# Recognition of an Lrp/AsnC Family Regulator by a Nanobody

The target was an Lrp/AsnC family transcriptional regulator from Thermoprotei, possibly a single domain of it.

Target sequence: MSKLVESYILILVETGKEYEVAEEIKRIKGVEDVLITYGIYDIVVKVETESLEKLNEIVTRIRRIPGVRQTTTLVGVGV

Starting nanobody sequence: QVQLVESGGGLVQAGGSLRLSCAASGSTSGIFSMGWYRQAPGKQRELVAVILIDGSTSYADSVEGRSTISSDNAKNTVYLQLSSLKPEDTAVYYCNAGTLATGPYDPDYEYWGQGTQVTVSS

The site on the target combined a helical stretch (Leu52, Glu53, Leu55, Asn56, Val59, Thr60, Arg63 and Arg64) with strand residues (Leu10 and Gln70 through Val75) and the loop residues Ile40 and Tyr41. Numbering runs sequentially along each chain rather than by an antibody scheme.

All structures and outcomes here came from computation, and none was measured in an experiment. Each variant carried one replacement and was compared with the parent, the best design up to that point.

## Asp108 to Asn

Changing Asp108 to Asn in the nanobody's CDR3 had a negative predicted effect. The replacement removed a charge while keeping nearly the same shape. Neither the starting design nor the variant could be placed reliably on the target, so no particular contact explained the difference. Asp108 was retained.

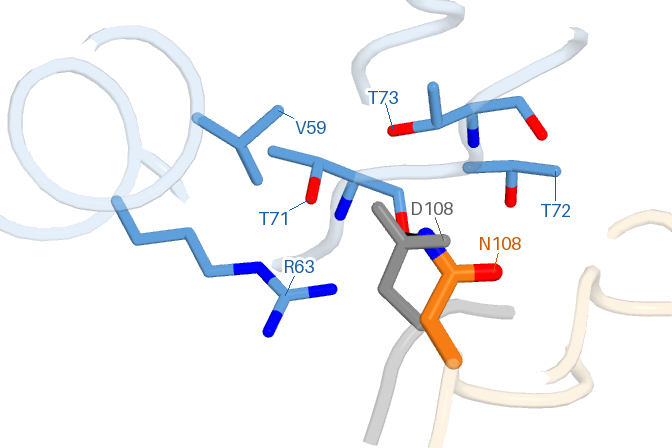
Asp108 to Asn near target Arg63 and Thr71 to Thr73, with the old side chain in gray, the new one in orange and target residues in blue. Each close-up shows one of several predicted models, with close polar atoms joined by dashes; the text counts only contacts that most of the models share.

## Leu52 to Val

With Leu52 to Val in CDR2, the nanobody was expected to be a stronger binder. The parent had no well-defined binding mode, whereas the variant settled into one, with Val52 resting against the target's own Leu52 and Glu53. Valine is hydrophobic like leucine but shorter, and probably let the loop sit closer to the helix. This variant became the parent.

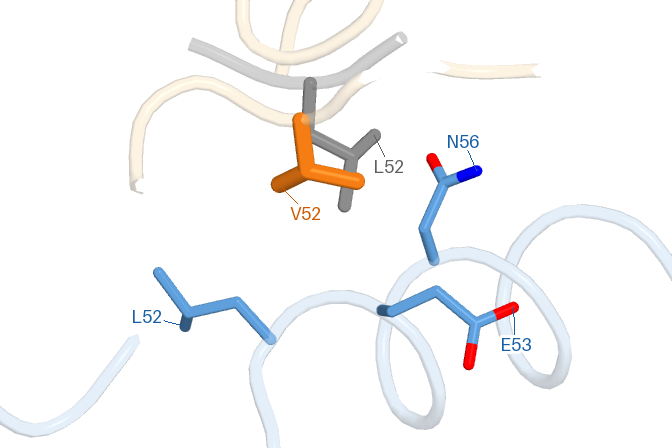
Leu52 to Val in the nanobody, beside target Leu52, Glu53 and Asn56.

## Val52 to Glu

The predicted effect of Val52 to Glu was strongly negative. Valine had packed against target Leu52 and Glu53, and with glutamate the model no longer found a dependable arrangement. A longer, charged side chain was probably ill suited to lying between a hydrophobic residue and another acid.

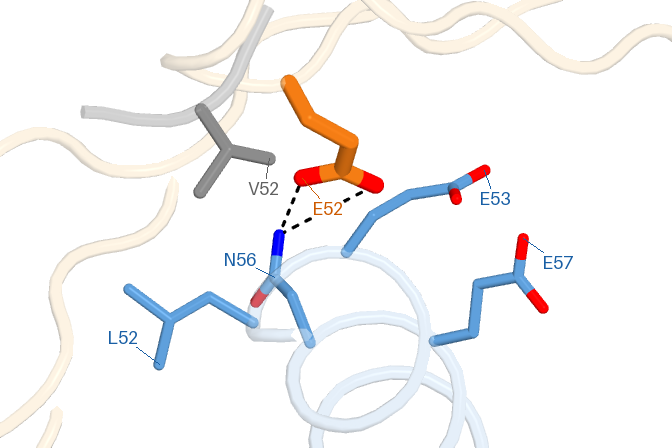
Val52 to Glu, with target Leu52, Glu53, Asn56 and Glu57.

## Phe32 to Lys

Phe32 to Lys, in CDR1, gave a variant expected to be a much weaker binder. The phenyl ring had lain against target Leu52 and Asn56, and without it the placement became uncertain. Lysine's flexible, charged chain was probably a poor substitute for a broad nonpolar surface on this part of the helix.

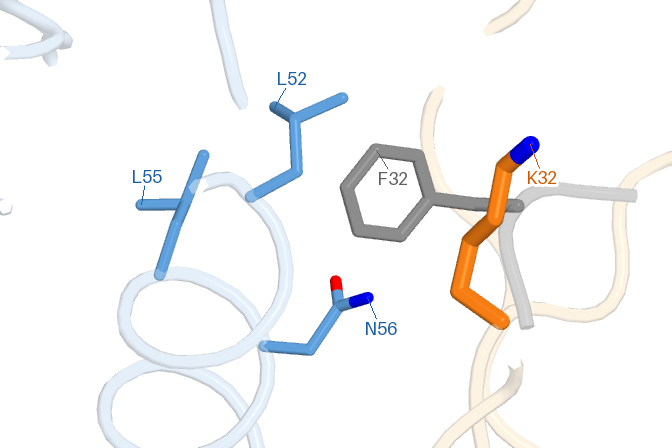
Phe32 to Lys, facing target Leu52, Leu55 and Asn56.

## Asp54 to Arg

For Asp54 to Arg in CDR2, the predicted effect was sharply negative. Aspartate had packed on target Leu52, while the variant had no reliable binding mode. The replacement both lengthened the side chain and reversed its charge, and the contacts did not show which mattered.

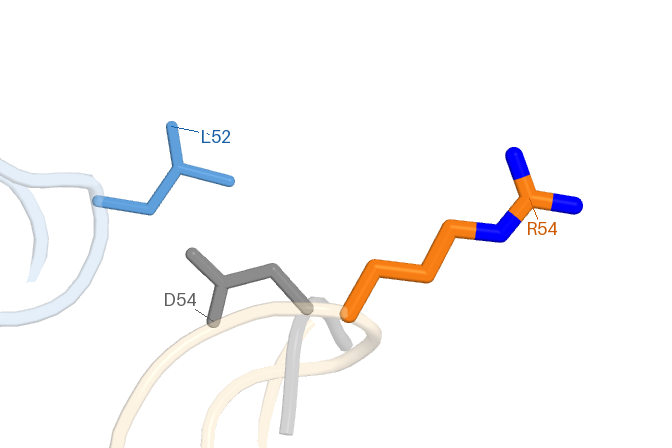
Asp54 to Arg near target Leu52, with the variant superimposed on the parent's pose.

## Asp54 to Tyr

The variant with Asp54 to Tyr was expected to be a weaker binder. An aromatic ring can pack well on leucine, yet aspartate's contact with target Leu52 gave way to an uncertain placement. Since tyrosine is neutral, positive charge could not be the only liability here; added bulk or loss of the carboxylate may have counted.

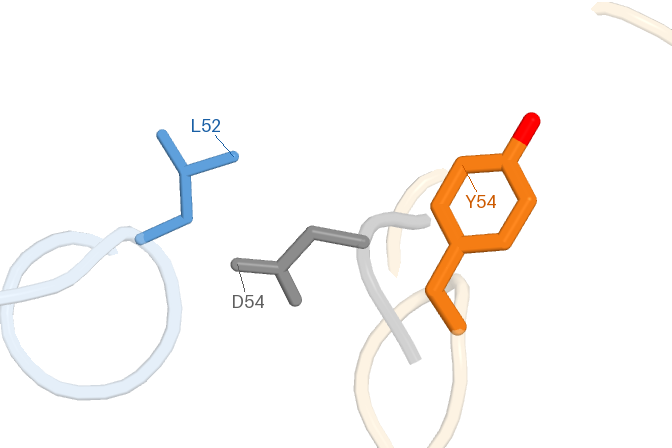
Asp54 to Tyr beside target Leu52.

## Asp108 to Val

Replacing Asp108 with Val had a large negative predicted effect. In the parent, Asp108 lay along target Thr71, Thr72 and Thr73. Its backbone was hydrogen-bonded to that of Thr71, and it made further hydrogen bonds to Thr71 and Thr73, including the Thr73 backbone. The variant could not be docked with confidence, plausibly because valine's side chain offers no acceptor to this polar strand.

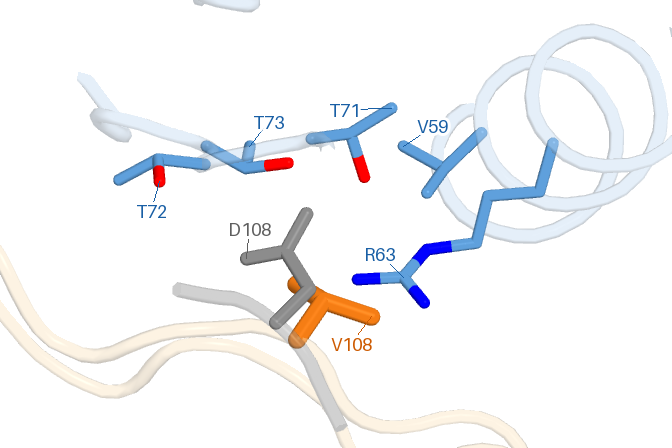
Asp108 to Val, with target Val59, Arg63 and Thr71 to Thr73.

## Val50 to Leu

Val50 to Leu, in CDR2, was essentially neutral in its predicted effect. Valine only grazed target Asn56, and leucine brushed both Glu53 and Asn56. The position apparently had room for an extra carbon but gained no substantial packing from it. The parent kept Val50.

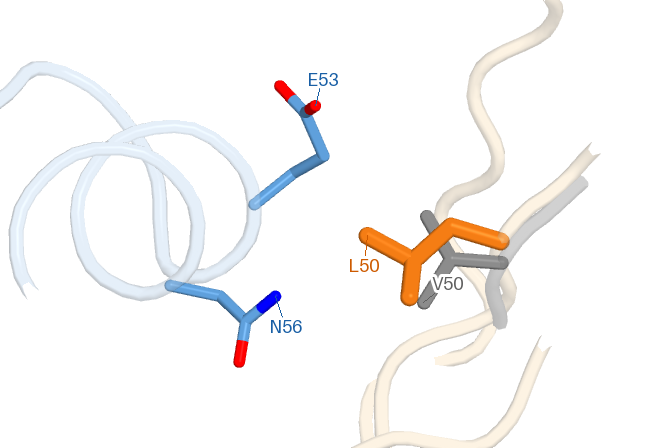
Val50 to Leu near target Glu53 and Asn56.

## Leu100 to Gln

A much weaker binder was expected from Leu100 to Gln in CDR3. Leucine had packed against target Thr73, and the glutamine variant lacked a settled position on the target. The two side chains are similar in size, which suggested that nonpolar character mattered: an amide is costly to bury unless it finds hydrogen-bonding partners.

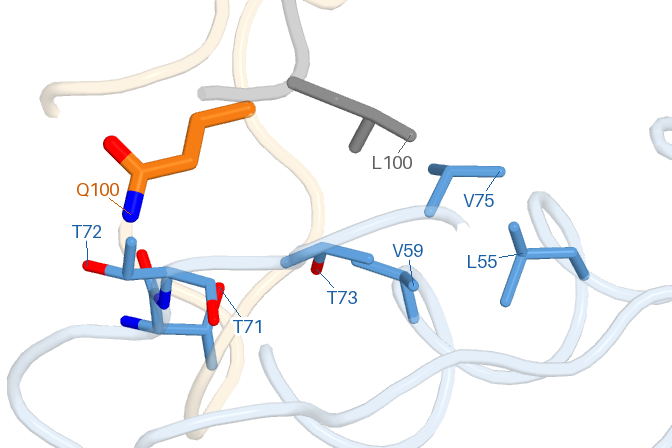
Leu100 to Gln, overlaid on the parent's pose, with target Leu55, Val59, Thr73 and Val75.

## Asp108 to Tyr

Asp108 to Tyr produced a strongly negative predicted effect. The parent's hydrogen bonds to target Thr71 and Thr73 were not replaced by any dependable arrangement. Tyrosine can form hydrogen bonds, but its hydroxyl sits at the far end of a large ring and probably could not stand in for a compact carboxylate.

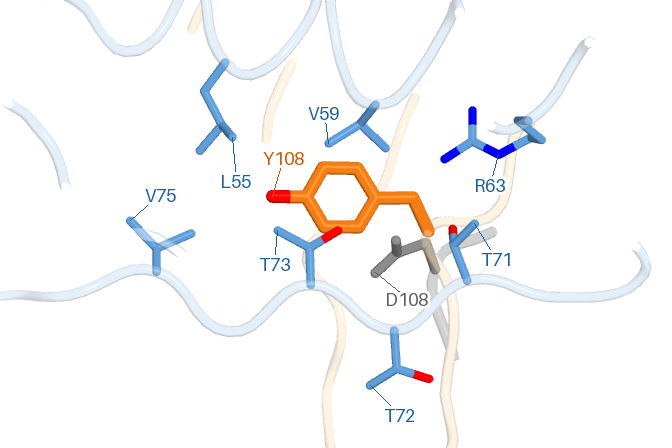
Asp108 to Tyr, laid onto the parent's pose, near target Val59, Arg63 and Thr71 to Thr73.

## Asp54 to Lys

With Asp54 to Lys, the nanobody was expected to be a far weaker binder. Aspartate had rested on target Leu52, and the variant's placement was again unresolved. Arginine, tyrosine and lysine were all larger and all lacked the negative charge, so the position seemed to prefer a short acid, with the long cations faring worst.

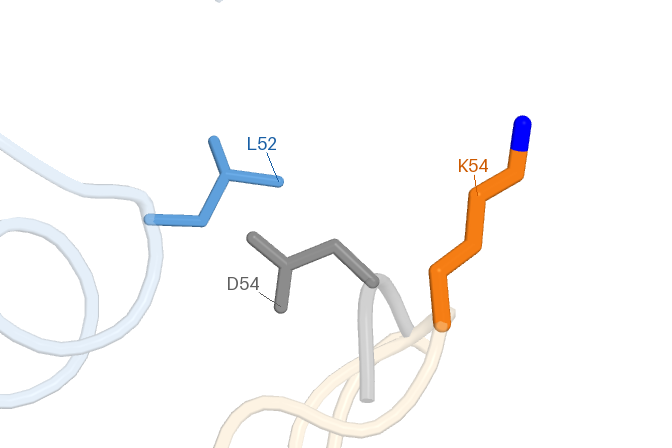
Asp54 to Lys, superimposed on the parent's pose, beside target Leu52.

## Gly98 to Leu

The predicted effect of Gly98 to Leu, at the base of CDR3, was strongly positive. Glycine had made no consistent contact, whereas leucine lightly touched target Asn56, Val59, Thr60 and Arg63. Elsewhere, the nanobody's framework Tyr37 gained a hydrogen bond to target Arg64, and its Val52 extended its packing to Asn56.

Leucine's own contacts were modest for so large a change. It may have filled a gap over the helix or restrained the loop, helping other residues to seat. The variant became the parent, carrying Val52 and Leu98.

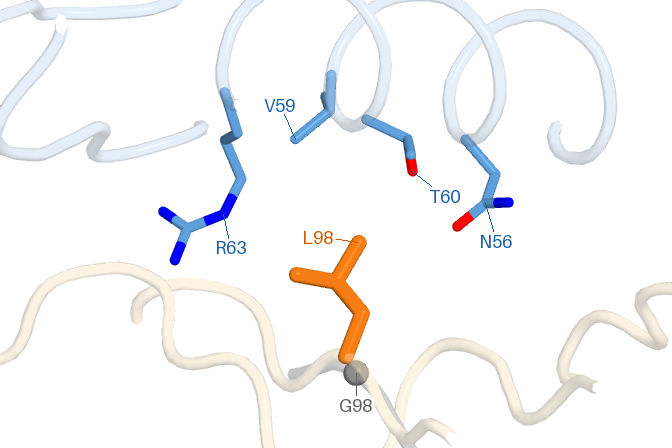
Gly98 to Leu, facing target Asn56, Val59, Thr60 and Arg63.

## Val52 to Trp

Val52 to Trp was expected to make a much weaker binder. Tryptophan kept valine's packing on target Leu52, Glu53 and Asn56 and added a hydrogen bond to Asn56, while the nanobody's Asp108 gained a backbone hydrogen bond to target Arg63. However, Tyr37 lost its bond to target Arg64, Ser58 its packing on Glu53, and Glu110 its packing on Arg63. The large ring probably shifted the nanobody, buying local contacts at the expense of the wider fit.

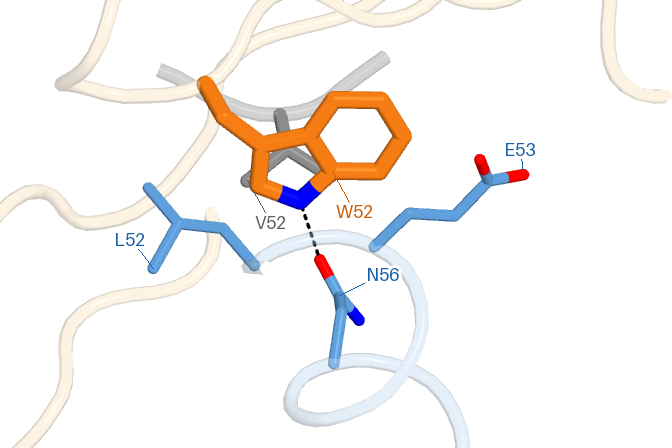
Val52 to Trp against target Leu52, Glu53 and Asn56.

## Thr99 to Asn

In CDR3, Thr99 to Asn had a markedly negative predicted effect. Threonine had no persistent contact with the target, yet the variant lost its defined binding mode, so direct contacts did not explain the result. The β-branched threonine may have helped shape the loop between Leu98 and Leu100.

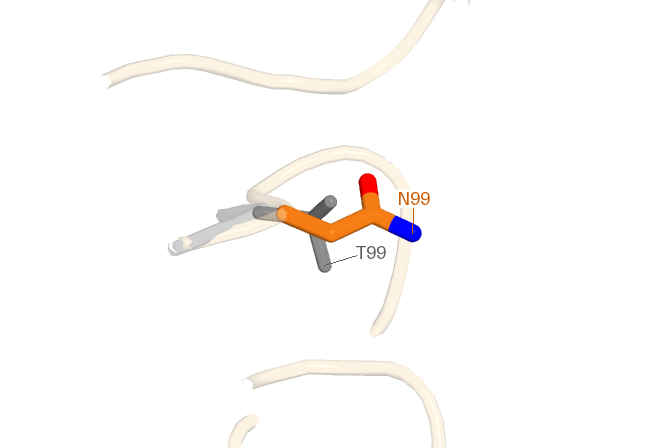
Thr99 to Asn, overlaid on the parent's pose, with no target residue near enough to be shown.

## Ile53 to His

The CDR2 variant Ile53 to His was expected to be a stronger binder. Both side chains only skimmed target Leu52. The new contact appeared in CDR3, where Asp106 gained a backbone hydrogen bond to target Thr72. Any benefit was therefore probably indirect, perhaps a small adjustment of the loops. His53 joined Val52 and Leu98 in the new parent.

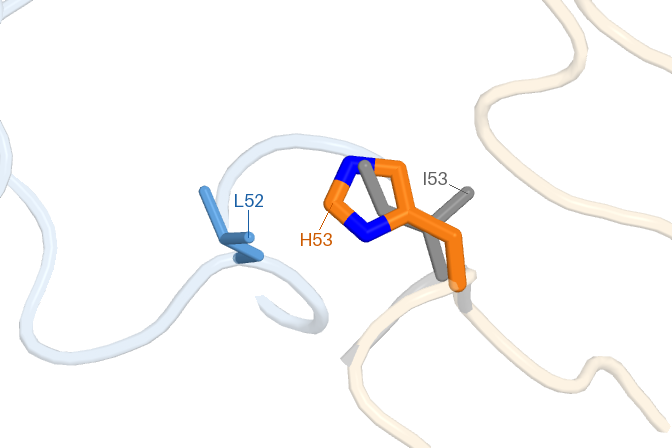
Ile53 to His near target Leu52.

## Val52 to Phe

For Val52 to Phe, the predicted effect was heavily negative. In this parent valine packed on target Leu52 and Glu53, and phenylalanine reached Asn56 as well. Meanwhile Asp106 lost its backbone hydrogen bond to target Thr72, and Glu110 its packing on Arg63. As with tryptophan, bulk in CDR2 appeared to disturb distant contacts. Every side chain compared with valine here was larger, and each did worse.

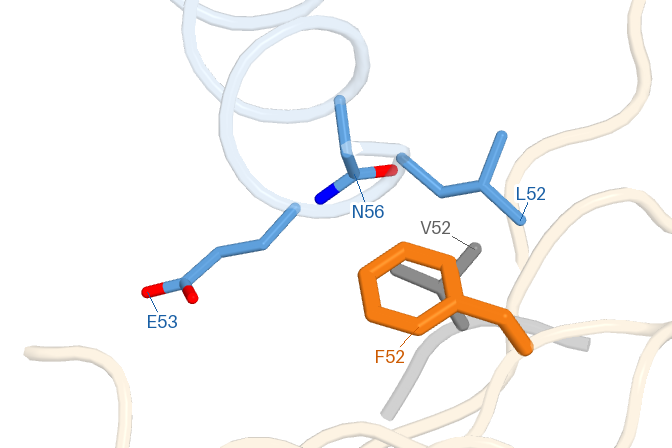
Val52 to Phe against target Leu52, Glu53 and Asn56.

## Asp108 to Gly

Asp108 to Gly left a nanobody expected to be a far weaker binder. Glycine could in principle have kept the backbone pairing with target Thr71, but it had no side chain to offer Thr71 or Thr73, and no reliable complex emerged. Together with the asparagine, valine and tyrosine variants, this pointed to a need for the carboxylate itself.

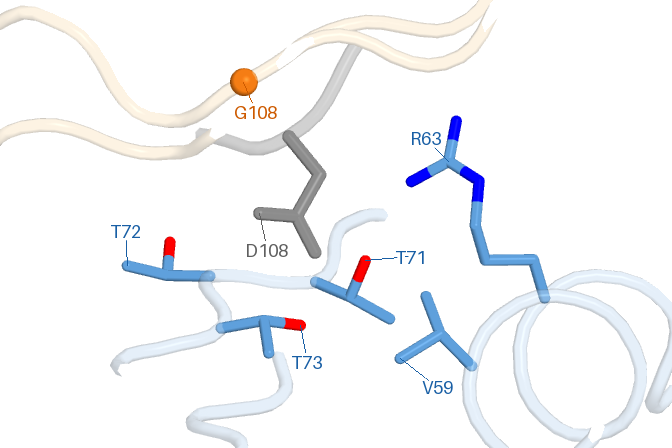
Asp108 to Gly, laid onto the parent's pose, with target Arg63 and Thr71 to Thr73.

## Gly103 to Tyr

Changing Gly103 to Tyr in CDR3 had a large negative predicted effect. Glycine had made glancing contact with target Thr72 and Leu74, and the variant could not be positioned with confidence. The ring may have lacked room, or the loop may have needed a backbone conformation that glycine adopts more easily.

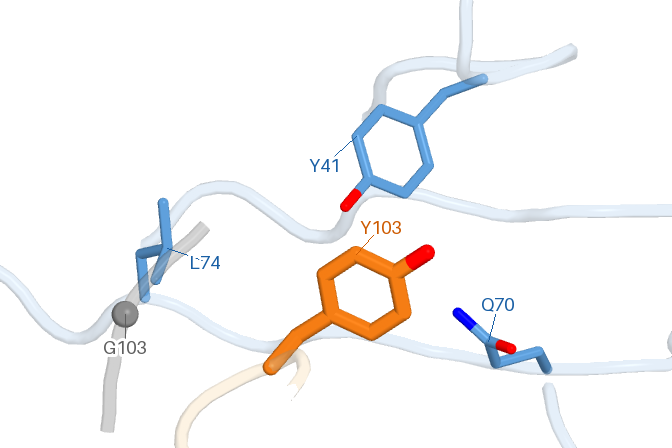
Gly103 to Tyr, superimposed on the parent's pose, near target Tyr41, Gln70 and Leu74.

## The final design

The best design combined Leu52 to Val, Ile53 to His and Gly98 to Leu. It had a confidently modelled interface and was expected to be a much stronger binder than the starting nanobody.

Final sequence: QVQLVESGGGLVQAGGSLRLSCAASGSTSGIFSMGWYRQAPGKQRELVAVIVHDGSTSYADSVEGRSTISSDNAKNTVYLQLSSLKPEDTAVYYCNALTLATGPYDPDYEYWGQGTQVTVSS

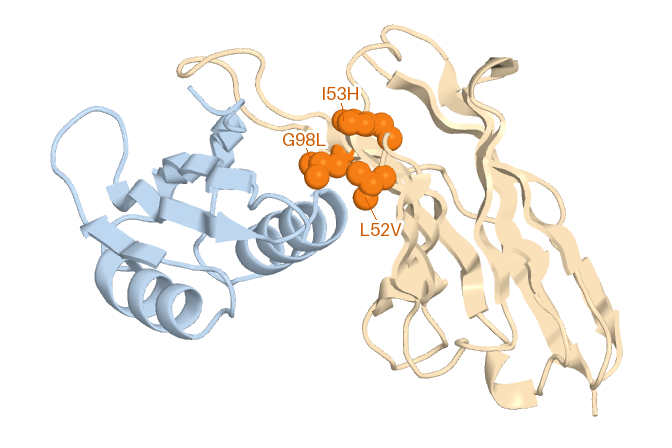
The final complex, with the target in pale blue, the nanobody in pale orange and the side chains that differ from the start as orange spheres.

## What the target favored

On the target's helix, the predictions favored close packing without excess bulk. The nanobody's aromatic Phe32, small hydrophobic Val52 and short acidic Asp54 gathered around target Leu52, while leucine at 98 was much preferred to glycine. Polar contacts bordered this patch: Ser33 bonded to target Asn56, Ser58 to Glu53 and Tyr37 to Arg64, and Glu110 formed salt bridges with Arg63 and Arg64. Those four nanobody positions were never varied.

On the strand, the predictions favored aspartate at 108 for hydrogen bonding to target Thr71 and Thr73, and nonpolar leucine at 100 against Thr73. The nanobody's Ala101 and Pro107 packed on target Thr72 and Gln70, and Pro104 and Asp106 made backbone hydrogen bonds to Tyr41 and Thr72. Thr99, Gly103 and His53 were also preferred despite little or no direct contact.

The predictions disfavored larger or acidic side chains at nanobody position 52, lysine at 32, long basic or aromatic residues at 54, an amide at 99 or 100, a bulky ring at 103, and every replacement tried for Asp108.